The target is the bacterial small ribosomal subunit protein uS17.

Target sequence: MKKVKIGRVVSDRMEKTIVVRVEEPKLHPRYRKHIRRHSKFHAHDPREEAHAGDLVKIEESRPLSRMKRWRLVEVIERAEEKR

Starting binder: GPKDPGRKLSKKVKRRARRAVRDILRHVRQGAKELGQLLKALLKKHGISYDDLVAFWVQNDDFSNEEEDQLAAVFVAYNQMLRAQ

Predicted complex (target, then binder):
Amino acid sequence: MKKVKIGRVVSDRMEKTIVVRVEEPKLHPRYRKHIRRHSKFHAHDPREEAHAGDLVKIEESRPLSRMKRWRLVEVIERAEEKR
Amino acid sequence: GPKDPGRKLSKKVKRRARRAVRDILRHVRQGAKELGQLLKALLKKHGISYDDLVAFWVQNDDFSNEEEDQLAAVFVAYNQMLRAQ
């Protein structure tokens, strides 16, 4: 069963690798209150399609390296370019 | 790839990264503009590479939500600045 995540690209400087920041609700175990949590994931982007600011979907994949266990599925929304 | 973000960082690099992050956050809270240029200057000031700073940030989860939002904005701005060049 493949896990998927949606998040924002925060770094695209690495060769064929992006860093994606994902916000997930987490239930506080003591107060049963949802709190915001952010996780950072490395995803394989072999065609270098995603850029910083883009909203992307990533999915769990076979490890490509020790820390790269995700791959880019699609760019959902392009960041607005600043000129 | 050549700069595995999960790589072990030396104590010296971690110390420089922590100082750089605190300096970044201070400037942002004081209303700094041009966040990409800010990061460029502070990388030089603290003698730390972008790749090491990003690795430090990814490996460290003891930042507040506000700090995480601010750092993410700085990294996005820096990456977008470099792409535009």
């Amino acid at each position: 069963m493949k896990k998927v995540k949606i998040g924002r690209v925060v770094s695209d400087r690495m060769e064929k690798t992006i860093v994606v920041r994902v916000e997930e609700p987490k239930l506080h175990p003591r107060y049963r209150k949802h709190i915001r949590r952010h996780s950072k994931f490395h995803a394989h982007d072999p065609r270098e399609e995603a850029h910083a600011g883009d909203l992307v979907k990533i999915e769990e994949s076979r490890p490509l390296s020790r820390m790269k266990r995700w791959r880019l599925v699609e760019v959902i929304e392009r960041a607005e370019e600043k000129r | 790839g050549p700069k595995d973000p999960g790589r072990k960082l030396s104590k010296k690099v971690k110390r420089r990264a922590r100082r750089a992050v605190r300096d970044i956050l201070r400037h942002v809270r004081q209303g700094a503009k041009e966040l990409g240029q800010l990061l460029k200057a502070l990388l030089k000031k603290h003698g730390i590479s972008y790749d090491d700073l990003v690795a430090f940030w990814v490996q460290n989860d003891d930042f507040s939500n506000e700090e995480e939002d601010q750092l993410a904005a700085v990294f996005v701005a820096y990456n977008q600045m470099l792409r535009a060049q």

All structures and binding effects described here were computed, not measured.

## Mutant 1

With N to D at position 65 and N to K at position 79 of the binder, the predicted interaction was greatly weakened. In the parent, the best design so far, both sat on helix 4. N65 hydrogen-bonded to the target backbone at R36, and N79 did so at V10 and D12. Lysine probably cannot reproduce a short amide's bonding geometry, but either swap could have been responsible.

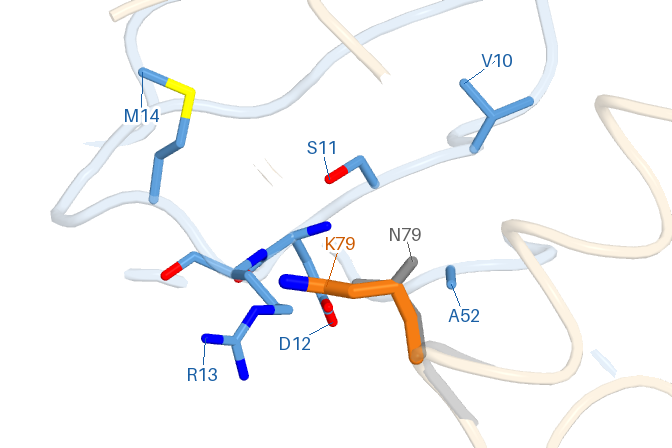
N to K at position 79, overlaid on the parent's pose near target V10, S11 and D12, with the old side chain gray, the new one orange and target residues blue. These views use one predicted model apiece and draw its polar contacts as dashes; only those that persist from model to model count as bonds in the text.

## Mutant 2

Given V to E at position 58 and V to L at position 76, the mutant was expected to bind far less well than the parent. V58, on helix 3, had rested against target K40 and H42, and V76 against target V10 and A52. Added charge or bulk may have spoiled the fit, but no reliable pose emerged to show which.

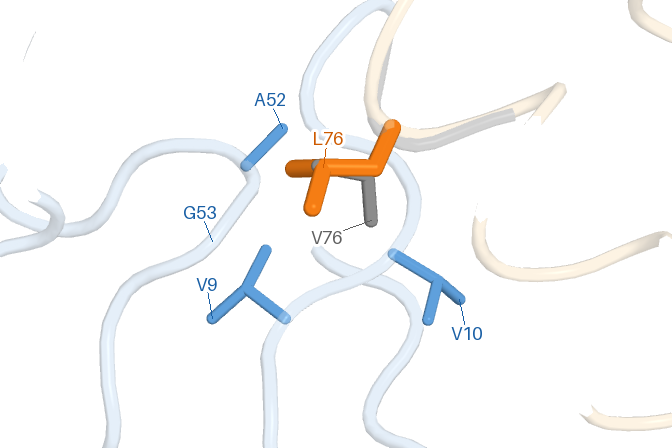
V to L at position 76, overlaid on the parent's pose near target V10 and A52.

## Mutant 3

The prediction for R to T at position 83 was a large setback. R83, near the end of helix 4, had lain against target H51 and hydrogen-bonded to it. Threonine is probably too short to do the same.

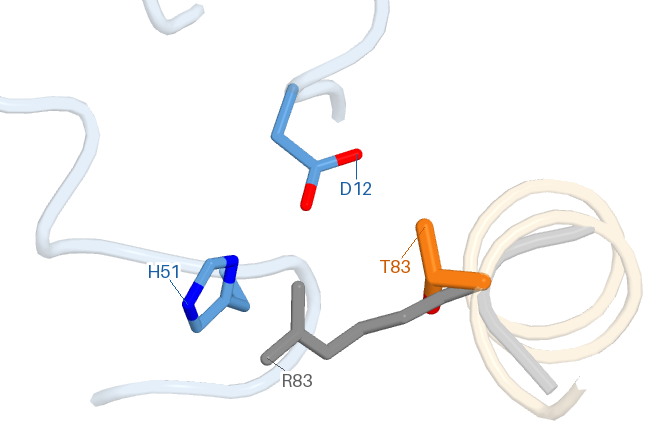
R to T at position 83, overlaid on the parent's pose near target D12 and H51.

## Mutant 4

Checked in silico, Y to F at position 50 with R to N at position 83 looked like a major downgrade. Y50, on helix 3, had hydrogen-bonded to target S11 and leaned on target R13. Phenylalanine keeps the ring but lacks the hydroxyl, although losing R83 might have been enough to explain the result.

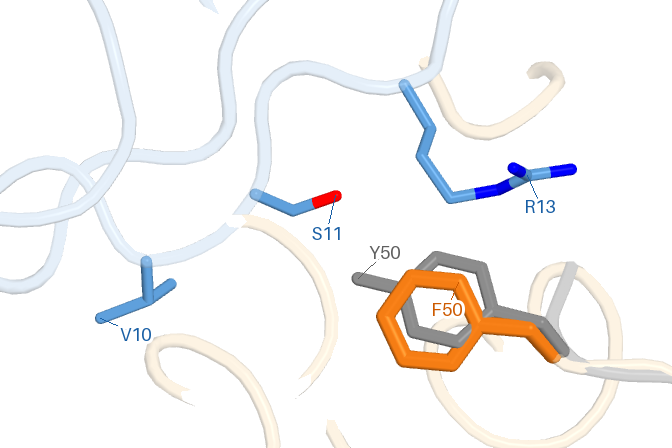
Y to F at position 50, overlaid on the parent's pose near target S11 and R13.

## Mutant 5

With L to Q at position 82, predicted binding was reduced, though less severely than in the earlier mutants. L82 had sat against target R13. Arginine has a hydrocarbon stretch below its charged tip, which may suit leucine better than a polar amide.

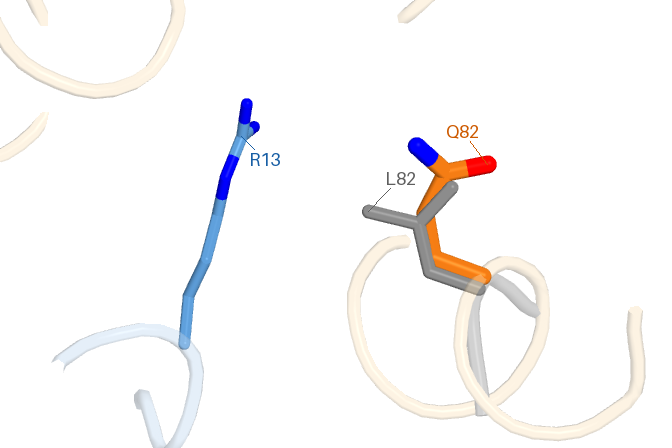
L to Q at position 82, beside target R13.

## Mutant 6

In the mutant with E to Q at position 68, the modelled interaction was much weaker. E68, on helix 4, had formed a salt bridge with target K40. Glutamine is nearly the same size but neutral, which suggests that the charge itself mattered.

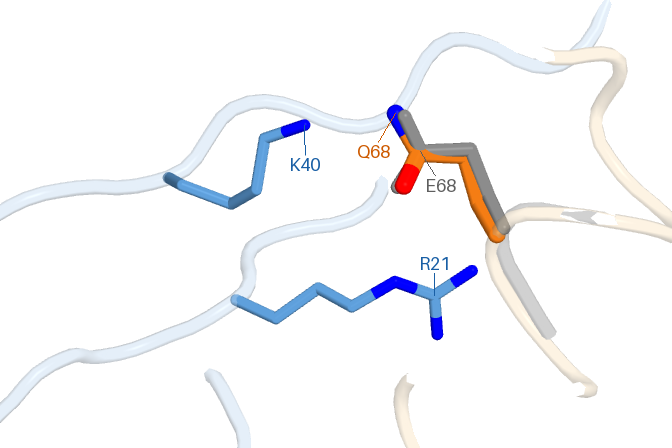
E to Q at position 68, overlaid on the parent's pose near target R21 and K40.

## Mutant 7

Given Y to T at position 50 and R to N at position 83, binding was expected to fall far short of the parent's. Threonine offers a hydroxyl, but probably without tyrosine's reach toward target S11 or its broad surface against target R13. The arginine that met target H51 was gone too, so the cost of each swap stayed unknown.

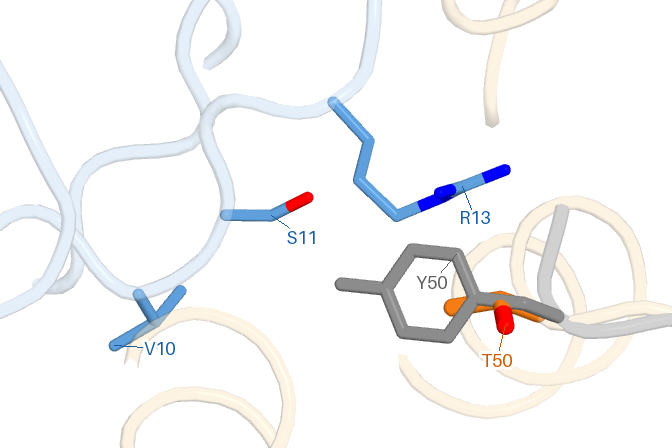
Y to T at position 50, overlaid on the parent's pose near target S11 and R13.

## Mutant 8

For Q to L at position 80, the computed result was a large setback. Q80 had touched target A52 and hydrogen-bonded to its backbone. Leucine could supply nonpolar contact but no side-chain hydrogen bond, so that bond was probably the valuable part.

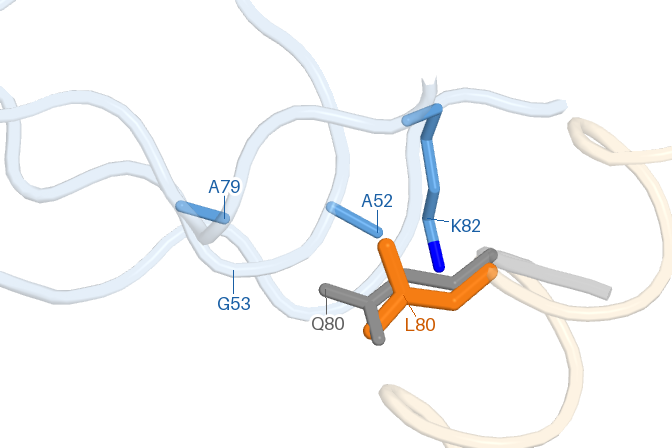
Q to L at position 80, near target A52 and G53.

## Mutant 9

In silico, D to N at position 69 plus L to V at position 82 looked like a steep downgrade. D69 had made salt bridges with target R21 and R36, which neutral asparagine cannot form. Valine is shorter than the leucine that met target R13 and less comfortable in a helix, so both swaps may have contributed.

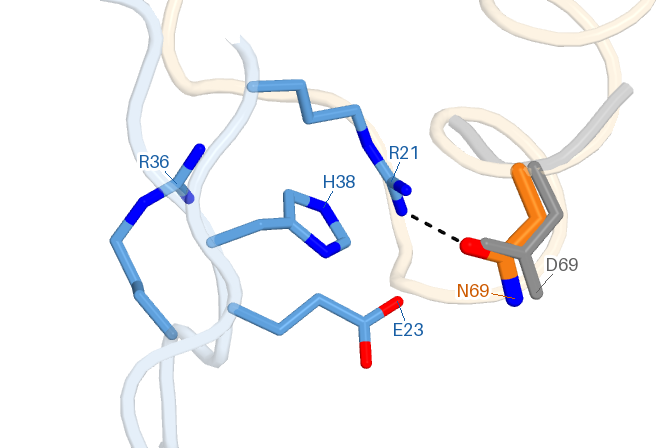
D to N at position 69, near target R21 and R36.

## Mutant 10

With P to N at position 2 and Y to H at position 50, modelled binding was sharply reduced. P2, in the N-terminal loop, had no lasting contact with the target. Suspicion therefore fell on histidine, whose smaller ring may not span target S11 and R13, although a loop effect could not be excluded.

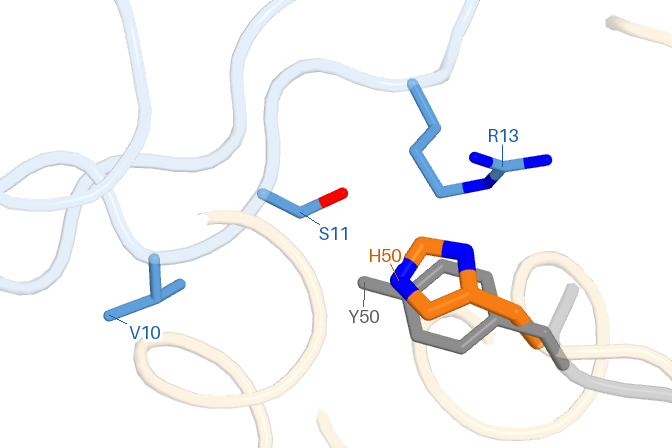
Y to H at position 50, near target S11 and R13.

## Mutant 11

In the mutant with D to L at position 69 and R to E at position 83, the predicted interaction was greatly weakened. One swap removed the acid facing target R21 and R36, and the other reversed the charge beside target H51. Like all the preceding mutants, it gave no trustworthy pose, so these explanations rest on the old contacts. The starting design remained the parent.

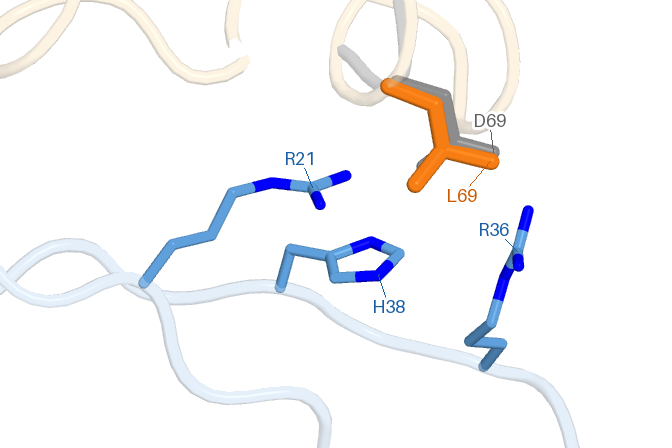
D to L at position 69, overlaid on the parent's pose near target R21 and R36.

## Mutant 12

Given R to H at position 7, the mutant was expected to far surpass the parent in binding, and it became the new parent. Neither residue at this loop position held a steady contact with the target. Elsewhere, binder V58 gained contact with target V19 and binder E68 settled against target K40, while binder V76 lost touch with target A52.

These shifts do not clearly explain so large a gain. One possibility is that removing a positive charge eased repulsion from a target rich in lysine and arginine.

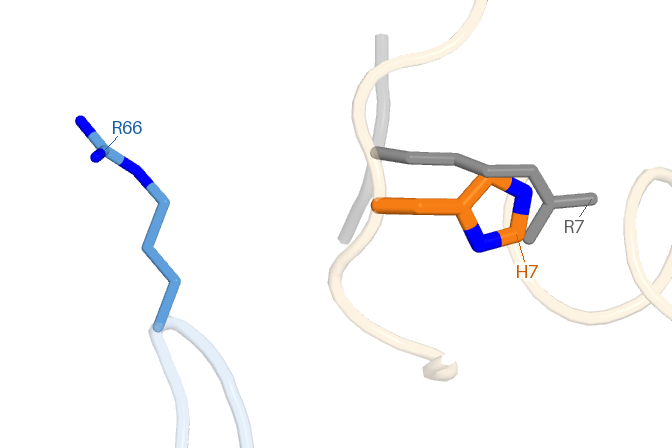
R to H at position 7, with target R66.

## Mutant 13

The prediction for P to D at position 5 was an improvement, and the swap was carried forward alongside H7. P5 had rested on target M14, T17 and H42, whereas D5 only grazed target S65 and M67. Binder E68 gained a salt bridge and a backbone hydrogen bond with target R21, plus contact with target H38, while binder V58 lost target V19.

A freer, more negative loop may have let helix 4 sit better against the basic surface, outweighing the loss of proline's contacts.

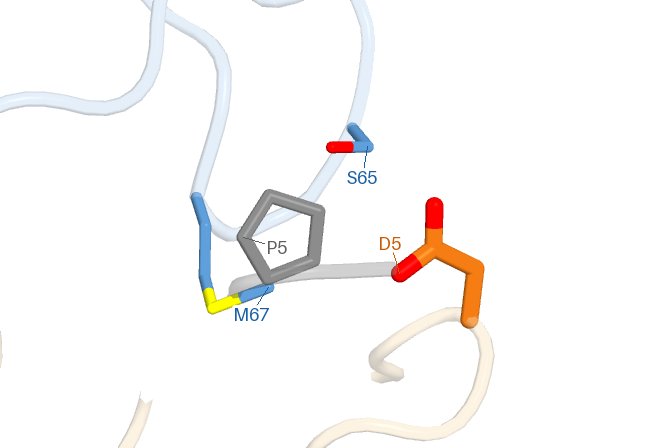
P to D at position 5, with the old binder overlaid on the new pose near target S65 and M67.

## Mutant 14

Checked computationally, A to F at position 72 looked like a downgrade and was dropped. A72, on helix 4, had touched target R21, and the new ring also reached target R8 and V10. Binder V54 picked up target V19 and binder F75 picked up target V10, but binder E68 lost its salt bridge to target R21. The ring may have disturbed that arginine, costing more than the extra packing returned.

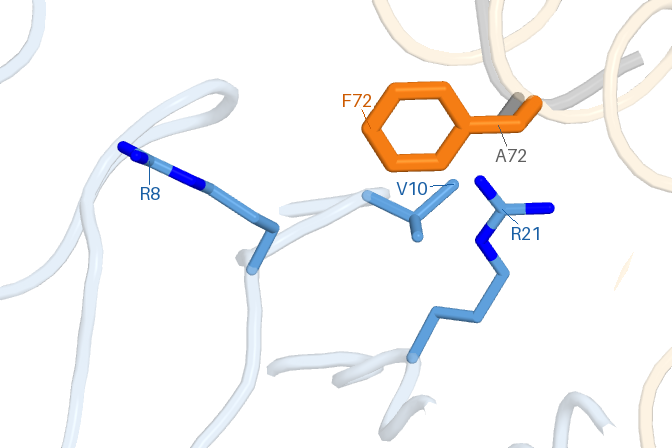
A to F at position 72, near target R8, V10 and R21.

## Mutant 15

With V to G at position 58, predicted binding was greatly reduced, so the parent stood. Valine had nestled against target K40 and H42, while glycine hardly brushed K40. Binder N60 lost its backbone hydrogen bond to target K40, and binder N79 lost its bond to the target backbone at R13, although binder V76 gained target G53. Glycine removes the side chain and tends to loosen helices, which could explain why the losses spread.

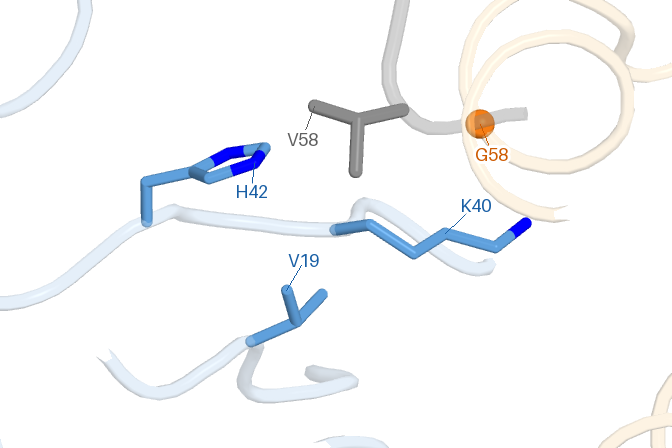
V to G at position 58, near target V19, K40 and H42.

## Mutant 16

In the mutant with W to Y at position 57 and N to T at position 60, the modelled interaction was strengthened, and both swaps were kept. W57, on helix 3, had touched target V10, R21 and K40. Y57 retained only K40, including the backbone hydrogen bond, and T60 in the following loop preserved N60's backbone bond to that same lysine.

Meanwhile, binder V58 regained target V19 and binder F75 met target V10. The smaller ring may have let its neighbours move in, but neither swap was tested alone.

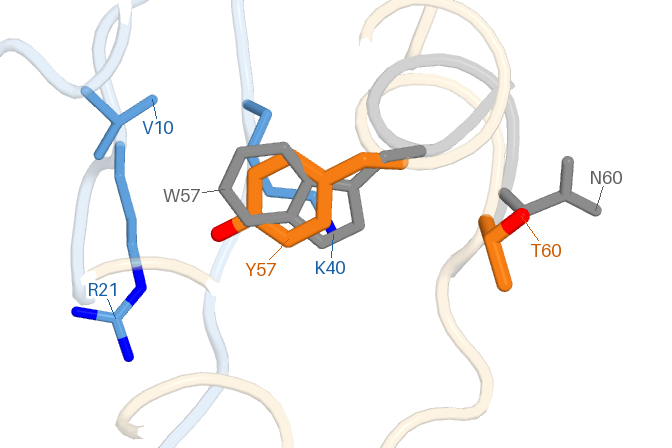
W to Y at position 57 and N to T at position 60, near target V10, R21 and K40.

## Mutant 17

Given E to Q at position 68 and R to P at position 83, the mutant was expected to bind far less well than the parent, and it was dropped. No dependable pose emerged. Glutamine removed the charge that paired with target R21 and K40, while proline removed the partner of target H51 and may have distorted the helix end. Both positions had already been sensitive to single swaps.

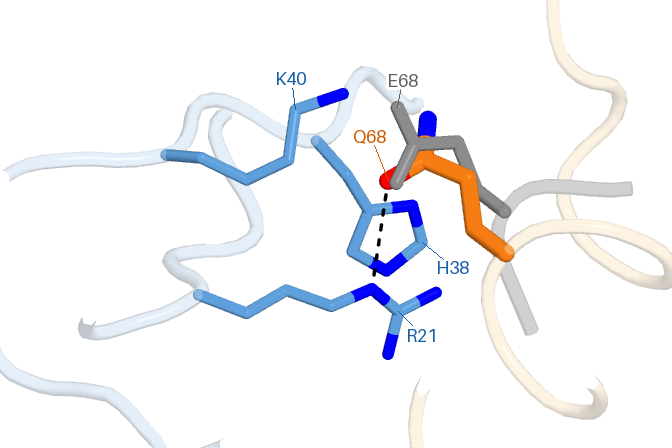
E to Q at position 68, near target R21, H38 and K40.

## What the predictions favor

The best design came from mutant 16 and was predicted to bind far better than the start. It carried P to D at position 5, R to H at position 7, W to Y at position 57 and N to T at position 60.

Final binder: GPKDDGHKLSKKVKRRARRAVRDILRHVRQGAKELGQLLKALLKKHGISYDDLVAFYVQTDDFSNEEEDQLAAVFVAYNQMLRAQ

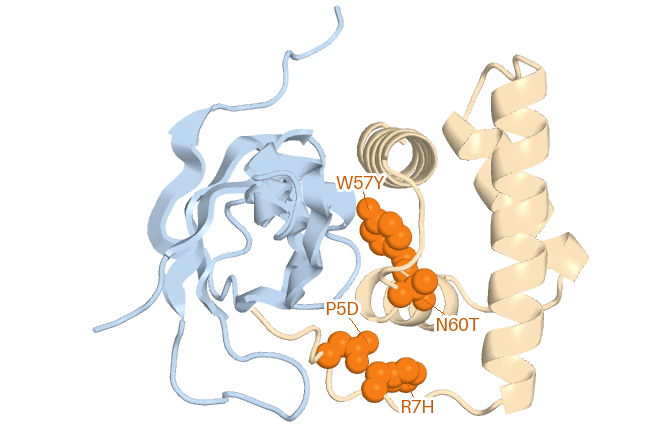
The final complex, with the target pale blue, the binder pale orange and the side chains that differ from the start as orange spheres.

The predictions favored acids at binder positions 68 and 69, facing target R21, R36 and K40, with the cleanest evidence at 68. They also favored H7 and D5 in the binder's N-terminal loop, possibly because both lowered its positive charge.

Hydrogen bonding called for amides at binder positions 65, 79 and 80 to meet the target backbone, tyrosine at 50 for target S11, and a long arginine at 83 for target H51. Of these, only 80 and 83 were changed alone. Packing favored valine at binder position 58, leucine at 82 and a small residue at 72. Binder F75 and V76 covered target V10, while binder Y57 and T60 held target K40 through backbone bonds.

The swaps to avoid, on these predictions, were those that neutralized the acids, shortened R83, removed the amide at 80, or put glycine at 58, glutamine at 82 or a bulky ring at 72.